The target is a type II toxin-antitoxin system RelE/ParE family toxin from Fastidiosibacteraceae.

Target sequence: MWEIKQTKEFESWYDELTEEKAIAITKKILVIEKIGNLATLKQGSKSLKKGLFELRDKEYGLRAYYCFHGAQIVLLLNGGDKNTKKQQEKDIKKARELLENIKRGYYEQAEVKQF

Starting antibody Fv, with heavy (HC) and light (LC) chains each numbered sequentially: VH: DVQLQESGPSLVKPSQTLSLTCSVTGDSITSFQGSWIRKFPGNRLEYMGFVYYDGTTNYNPSLKSRISITRDTSKNQYYLDLNSVTTEDTATYYCANGDERYWGQGTLVTVSA VL: DIVLTQSPATLSVTPGNSVSLSCRASQSIGLKLHWYQQKSHESPRLLIKYASFLESGIPSRFSGSGSGTDFTLSINSVETEDFGMYFCQQRKDDPYTFGGGTKLEIK

Predicted starting complex, target first:
């Protein structure tokens, strides 16, 4: 069983989703809680290289960006819609900034919570 | 499997500090958040607060002036201190992990003169 | 604080029948509602996360539905082991709060 943590950035995005969108992405996040790194094989998660991963919901065009942190911890970094290629590139850029902060040990304590 | 066990006194006098220990086995407390919840007579549950993975805390505002939650990662334990107790603090106290999947057995603390 | 109102306070049921327990929030909490069972002399047990997602190891006769302010826990074909207290908990805003509970008892 994997621990799922979230940044404040992810939480803010998640809390603005409509009911149907929130249900859809939560279902996929809870699968990661069970299978962890196997999500790239079984759930259609995508490696974006250098430790960044993308969880996709095709029904609503949702994307959650995440990484692995420590032993059996998944950190949800941020999320977005597939509105435009330019917006997706911004979302991925933000996800990489958050990942680099984690790697450098810049943990903002109040911004990392249990999902 | 993770197991939690509360320990401490069952009787505390008014104005004293209630102090409880939560001992955790089966996983390291550096891997999850620890929380304290109490159940009053009459089955009302109150979330008291928790400690984040990095040791910082989040307290119920109704308790913020009286509560302290700490931990010792080398002993794999969480601690609850509740200052200046009154008879209204009589309750069963539980420790739990951060998503409250695993709970201790609970310990009844009676505050009485 | 977000208030959760559970109804009914007590629900009497004959084993084999189905029941529904209600939890209403004083403001929208989205999906951030969990359900717990507590039997006499036991610790609470997590049944359902995020309104509708059944926790591993919980029998499939339990289900949850709802979002926003109105939530339901359903038990199909109640078994004798299901009697006890049921609590909802919101995790939208600090402090997290619990409902007052519903007692499920044998009719």
């Amino acid at each position: 069983m994997w621990e799922i943590k979230q940044t404040k950035e992810f939480e803010s995005w998640y809390d603005e989703l409509t009911e149907e969108k929130a249900i859809a992405i939560t279902k996929k996040i809870l699968v990661i809680e069970k299978i962890g790194n196997l999500a790239t094989l079984k759930q259609g998660s995508k490696s974006l290289k250098k430790g960044l991963f993308e969880l996709r919901d095709k029904e609503y065009g949702l994307r959650a960006y995440y990484c692995f942190h420590g032993a059996q911890i998944v950190l949800l970094l941020n999320g977005g819609d597939k509105n435009t290629k330019k917006q997706q590139e911004k979302d991925i850029k933000k996800a990489r900034e958050l990942l680099e902060n984690i790697k450098r040990g810049y943990y903002e304590q109040a911004e990392v919570k249990q999902f | 499997d993770v197991q939690l066990q509360e320990s401490g006194p069952s009787l505390v006098k008014p104005s004293q500090t209630l102090s409880l220990t939560c001992s955790v086995t089966g996983d390291s407390i550096t891997s999850f958040q620890g929380s304290w919840i109490r159940k009053f007579p009459g089955n009302r549950l109150e979330y008291m607060g928790f400690v984040y993975y990095d040791g910082t805390t989040n307290y119920n505002p109704s308790l913020k002036s009286r509560i302290s939650i700490t931990r010792d990662t080398s002993k794999n334990q969480y601690y609850l201190d509740l200052n200046s107790v009154t008879t209204e603090d009589t309750a069963t106290y539980y420790c739990a992990n951060g998503d409250e999947r695993y709970w201790g057995q609970g310990t009844l603390v009676t505050v009485s003169a | 604080d977000i208030v959760l109102t559970q109804s009914p306070a007590t629900l009497s049921v004959t084993p084999g029948n189905s029941v529904s327990l209600s939890c209403r929030a004083s403001q929208s909490i989205g999906l951030k509602l969990h359900w717990y069972q507590q039997k006499s002399h036991e610790s609470p047990r997590l049944l359902i996360k995020y309104a509708s997602f059944l926790e591993s190891g919980i029998p499939s006769r339990f289900s949850g539905s709802g979002s926003g302010t109105d939530f339901t826990l359903s038990i199909n074909s109640v078994e004798t082991e299901d009697f006890g207290m049921y609590f909802c908990q919101q995790r939208k805003d600090d402090p997290y709060t619990f409902g007052g509970g519903t007692k499920l008892e044998i009719k």

Nothing here has been measured; every structure and every effect on binding is a prediction.

The first mutant combines HC T56→Y with LC F53→Y. HC T56 only grazes target Q109, while LC F53 rests on target T26, K27 and L30. The pair is predicted to render the binder far less potent at binding the target. HC Y56 reaches target A110, and LC Y53 keeps its packing and adds a hydrogen bond to the backbone of target I23. These added contacts do not explain the loss, though partly burying a hydroxyl may cost more than the bond repays. The starting design remains the current lead.

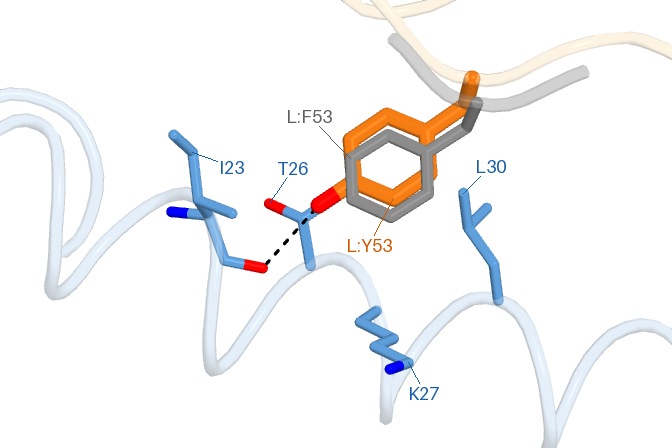
LC F53→Y beside target I23, T26, K27 and L30, with the old side chain gray, the new one orange and the target's residues blue. Here and below, any dashes link polar atoms that lie close in one sampled model; some don't hold up in repeat predictions, and the text doesn't count them.

Next come HC I29→R and HC Q33→Y, both in CDR-H1. HC I29 has no lasting contact, and HC Q33 brushes target V112, K113 and Q114. This variant is expected to gain affinity, and it becomes the current lead. HC R29 just reaches target Q72, while HC Y33 lies against target E3 and bonds to it through its own backbone. HC Y52 picks up target K5 and Q114, although LC K32 loses its salt bridges to target E11 and D15. Closer heavy-chain engagement probably outweighs that loss.

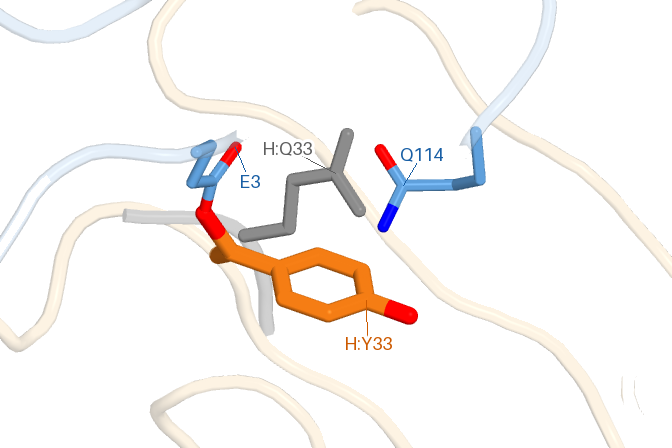
HC Q33→Y near target E3 and Q114, with the old binder laid onto the new pose.

HC Y33→S and HC R101→Y replace the tyrosine on target E3 and a CDR-H3 arginine that now sits against target M1. On this prediction, they would make binding stronger, and both are carried forward. HC S33 hydrogen-bonds to target E3, and HC Y101 covers target M1 and E33 while bonding to the latter. LC R91 replaces HC Y52 as a hydrogen-bond partner of target Q114. Each new hydroxyl seems well placed for a glutamate, though the two contributions cannot be separated.

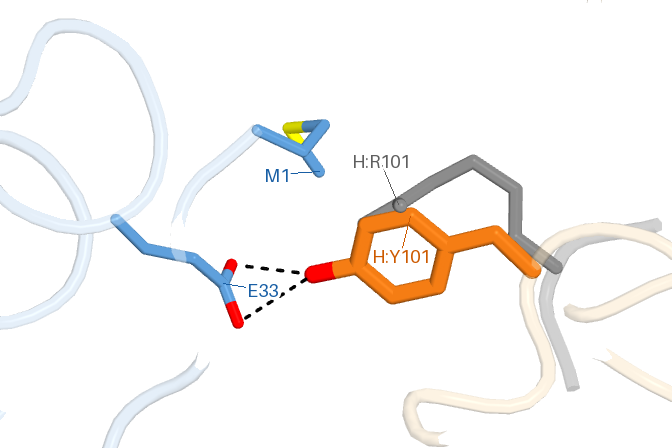
HC R101→Y with target M1 and E33.

The next mutant pairs HC S33→R with LC F53→Y. The serine bonds to target E3, and the phenylalanine spans I23, T26, K27 and L30 on a target helix. Honestly, this mutant looks like a large step backward in the model. HC R33 forms a salt bridge with target E3 and LC Y53 bonds to the target I23 backbone, but the hydrogen bonds from HC Y101 to target E33 and from LC R91 to target Q114 disappear. The long arginine may shift neighboring loops, or the tyrosine may be responsible.

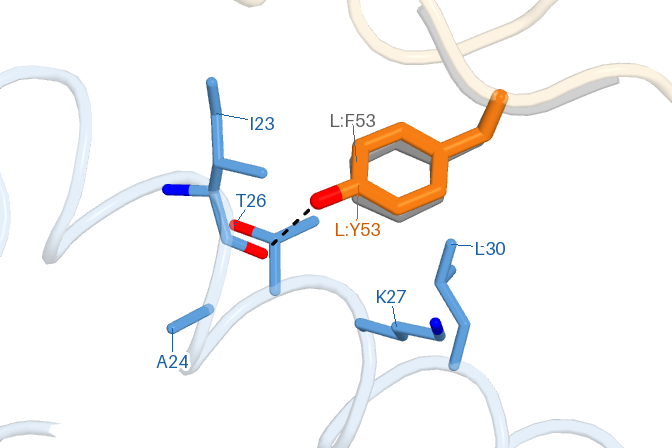
LC F53→Y among target I23, A24, T26, K27 and L30.

HC Y52→D and LC D93→S change a CDR-H2 ring lying on target K5 and Q109 and a CDR-L3 aspartate that skims target K113. With these mutations, the binder is predicted to bind more strongly, so the mutant becomes the current lead. HC D52 makes a salt bridge with target K5, despite the like charge of target E3 nearby, while LC S93 makes no stable contact. LC K32 gains a bond to the target F115 backbone, and LC R91 loses its bond to target Q114. The new charge pair is a plausible cause, but it is not tested alone.

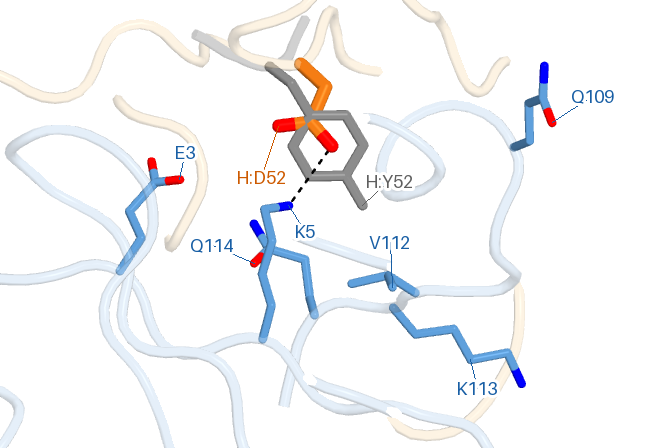
HC Y52→D with target E3, K5, Q109 and Q114.

HC S31→Y comes with LC Y50→G. The HC S31 backbone bonds to target Q72, and LC Y50, in CDR-L2, lies across target T26, L30 and F115. Here's what the pair does to this binder: it lowers predicted affinity. Neither new residue holds a contact with the target. Glycine presumably leaves a gap where the ring covered nonpolar surface, and the lost heavy-chain bond may add to the cost.

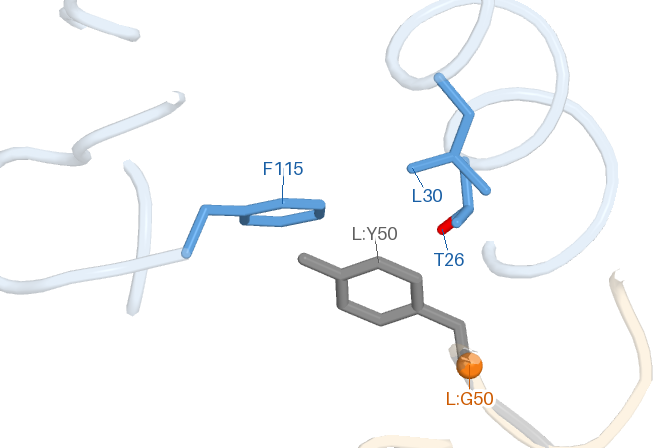
LC Y50→G beside target T26, L30 and F115.

LC K32→Y and LC F53→Y alter a CDR-L1 lysine, which leans on target F115 and bonds to its backbone, and the ring on target I23, T26, K27 and L30. In the model, they render the binder much less potent at binding the target. LC Y32 bonds to target Q6 and touches target Y14 and F115, but LC Y53 retains only target L30. LC F53→Y now accompanies large losses with three different partners, which suggests that this patch suits the added hydroxyl poorly.

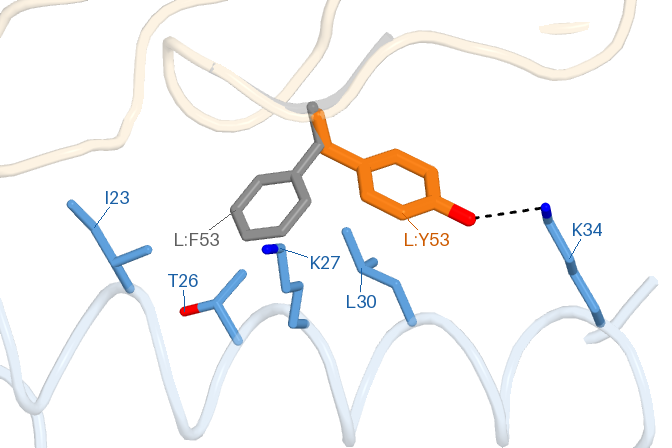
LC F53→Y with target I23, T26, K27, L30 and K34.

LC L31→M and LC Y50→M replace a leucine against target A22 and I23 and the tyrosine over target T26, L30 and F115. This variant is expected to lose affinity. LC M31 keeps its partners and adds target T26, whereas LC M50 holds target T26 and F115 but gives up L30. A flexible chain may cover this surface less well than a flat ring does, although either methionine could be at fault.

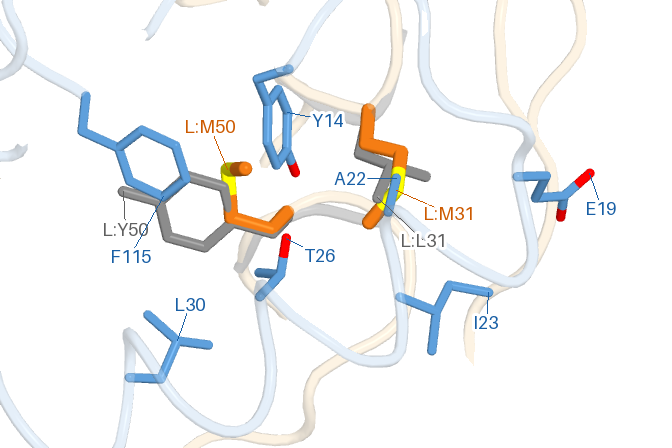
LC L31→M and LC Y50→M around target A22, I23, T26, L30 and F115.

LC K32→L and LC F53→N swap out the lysine on target F115 and the phenylalanine on target I23, T26, K27 and L30. On this prediction, they would make binding far weaker. The complex cannot be modelled with confidence, so no new contacts can be assigned. On chemistry alone, leucine cannot supply the lysine's hydrogen bond, and small, polar asparagine seems a poor substitute for a nonpolar ring.

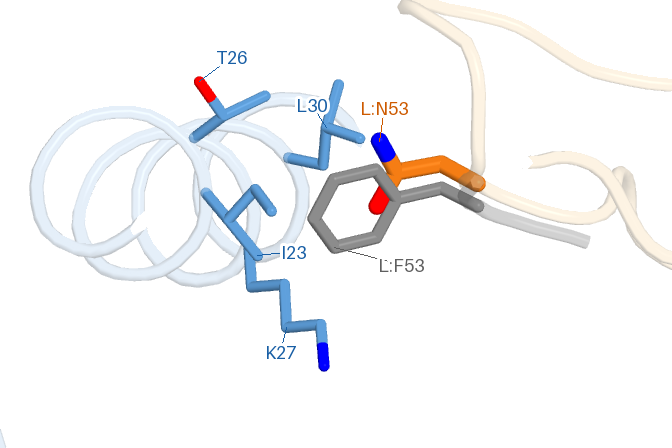
LC F53→N with target I23, T26, K27 and L30.

LC Y50→E and LC F53→I change both CDR-L2 rings, which share target T26 and L30. The first also meets target F115, and the second target I23 and K27. Here's what the model says they do: they lower affinity sharply. LC E50 touches only target T26, LC I53 loses target I23, and LC K32 no longer lies against target F115. Reduced coverage and a charge beside hydrophobic surface are the likely costs.

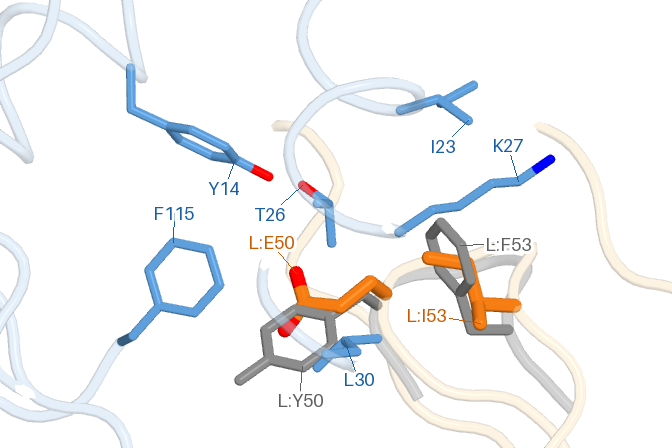
LC Y50→E and LC F53→I around target I23, T26, K27, L30 and F115.

HC F32→Y is paired with LC L31→Q. HC F32 hardly reaches target Q72, and LC L31 sits on target A22 and I23. Honestly, the prediction makes this mutant look like a major step backward. HC Y32 settles onto target Q72, while LC Q31 trades target I23 for Y14. Hydrogen bonds from LC K32 to target F115 and from LC S67 to target E19 are lost, and HC D99 nears the like charge of target E3. A polar amide on the nonpolar patch may unsettle the light chain's fit.

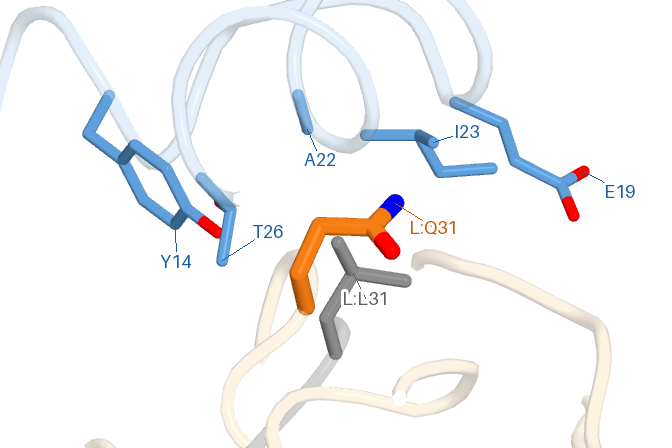
LC L31→Q among target Y14, E19, A22, I23 and T26.

LC F53→M and LC Y96→R replace the ring on target I23, T26, K27 and L30 and a CDR-L3 tyrosine that grazes target Q114. Mutated this way, the binder is expected to bind about as strongly, and the current lead stays. LC M53 keeps the same partners and LC R96 remains marginal, though LC K49 slips off target L30. LC position 53 therefore seems to need nonpolar reach more than aromaticity.

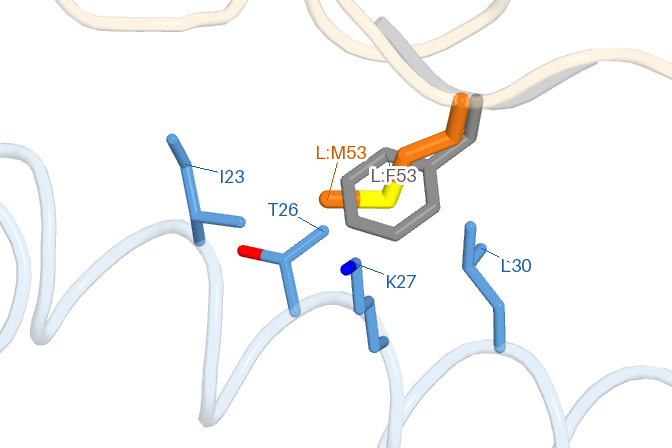
LC F53→M against target I23, T26, K27 and L30.

HC S31→T and HC D54→Y change the serine whose backbone bonds to target Q72 and a CDR-H2 aspartate pressed against the like-charged target E108. They render the binder neither clearly more nor less potent in predicted binding, and are not kept. HC Y54 bonds to target H69 and lies against target H69, I73 and Y107, while HC T31 only brushes target Q72. The new packing and the lost bond may cancel, or neither may matter much.

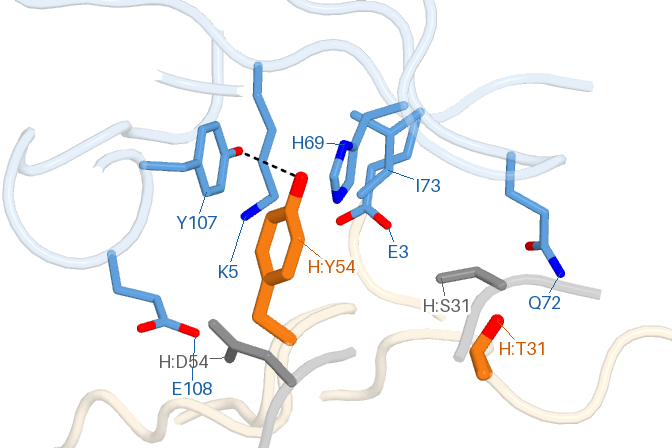
HC D54→Y and HC S31→T near target H69, Q72, I73, Y107 and E108.

HC S33→Q and HC D52→Y restore two starting residues, in place of a serine bonded to target E3 and an aspartate paired with target K5. This variant is predicted to lose affinity. HC Q33 only skims target E3, K5 and Q114, HC Y52 scarcely meets target K5, and HC D99 approaches the like charge of target E3. The result suggests that the two polar contacts matter, at least as a pair.

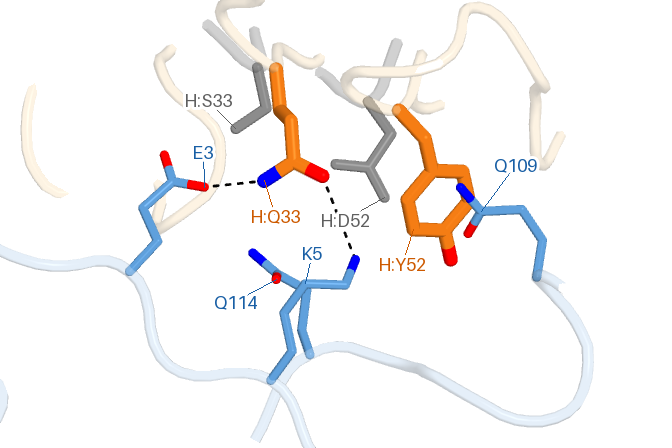
HC D52→Y and HC S33→Q with target E3, K5, Q109 and Q114.

HC S33→N and LC K32→F replace the hydrogen-bond partners of target E3 and of the target F115 backbone. On this prediction, they would make binding little different, so the current lead stands. HC N33 just grazes target E3 and Q114, while LC F32 rests on target Y14 and F115. New bonds join HC D99 to target Q114 and LC Y50 to the target F115 backbone. Together with the aromatic packing, these may offset the bonds given up.

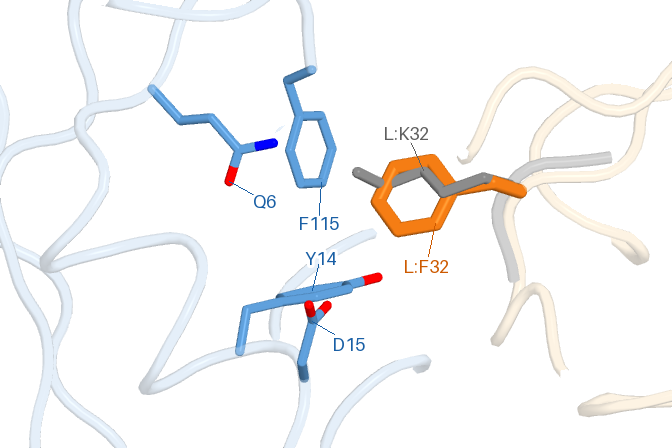
LC K32→F beside target Q6, Y14, D15 and F115.

LC K32→R and LC Y50→D alter two residues on target F115, the tyrosine also covering target T26 and L30. Here's what they do to this binder: they greatly lower computed affinity. LC R32 bonds to target Q6, touches target Y14 and forms a salt bridge with target D15, while LC D50 keeps only target T26. Neither now holds target F115, and the new polar contacts apparently cannot replace that hydrophobic cover.

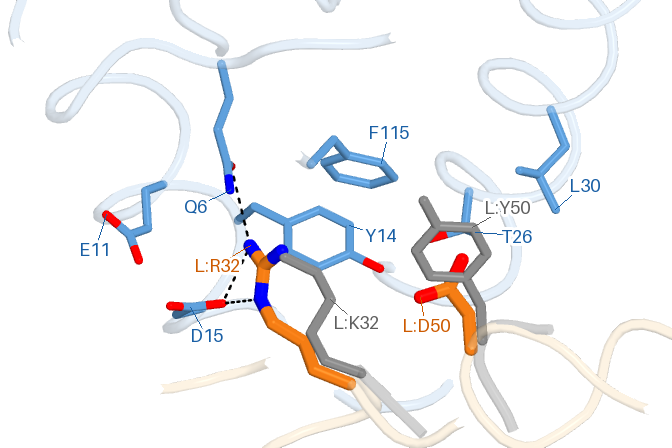
LC K32→R and LC Y50→D around target Q6, Y14, D15, T26, L30 and F115.

The best design overall is the fifth mutant, which differs from the start by HC I29→R, HC Q33→S, HC Y52→D, HC R101→Y and LC D93→S. It is predicted to bind far better than the starting design, and its interface is modelled with confidence.

Final sequence: VH: DVQLQESGPSLVKPSQTLSLTCSVTGDSRTSFSGSWIRKFPGNRLEYMGFVDYDGTTNYNPSLKSRISITRDTSKNQYYLDLNSVTTEDTATYYCANGDEYYWGQGTLVTVSA VL: DIVLTQSPATLSVTPGNSVSLSCRASQSIGLKLHWYQQKSHESPRLLIKYASFLESGIPSRFSGSGSGTDFTLSINSVETEDFGMYFCQQRKSDPYTFGGGTKLEIK

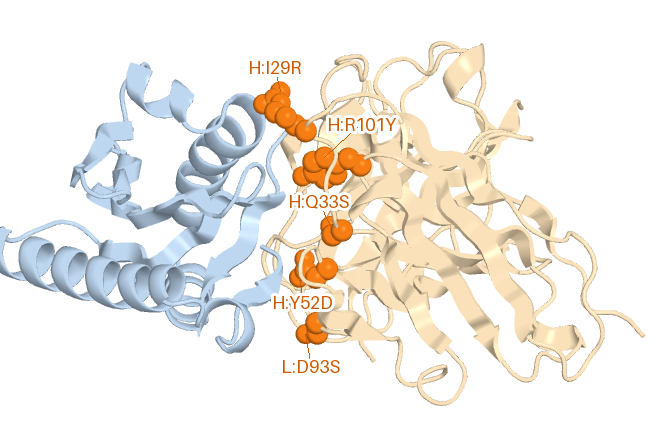
The whole final complex, with the target pale blue, the binder pale orange and the side chains that differ from the start as orange spheres.

The predictions favor a light chain that lays nonpolar side chains along the target helix from A22 to L30 and over target F115. That means leucine at LC 31, the tyrosine ring at LC 50, and phenylalanine at LC 53, where methionine appears tolerated. LC 32 does best in contact with target F115, as lysine or perhaps phenylalanine. Polar contacts surround this patch: LC K49 with target E33, LC S67 with target E19, and LC K92 with target E11 and D15.

On the heavy chain, they favor a small hydrogen-bond donor at HC 33 for target E3, an aspartate at HC 52 for target K5, and a tyrosine at HC 101 for target M1 and E33. In the best design, HC Y53 also covers target K5, H69, I73 and Y107, and the backbone of HC 29 to 31 holds target Q72.

Because the mutations come in pairs, each single-position preference is an inference. With that limit, the predictions argue against tyrosine or asparagine at LC 53, against glycine or an acid at LC 50, against glutamine at LC 31, and against giving up hydrophobic coverage for an extra hydrogen bond or salt bridge.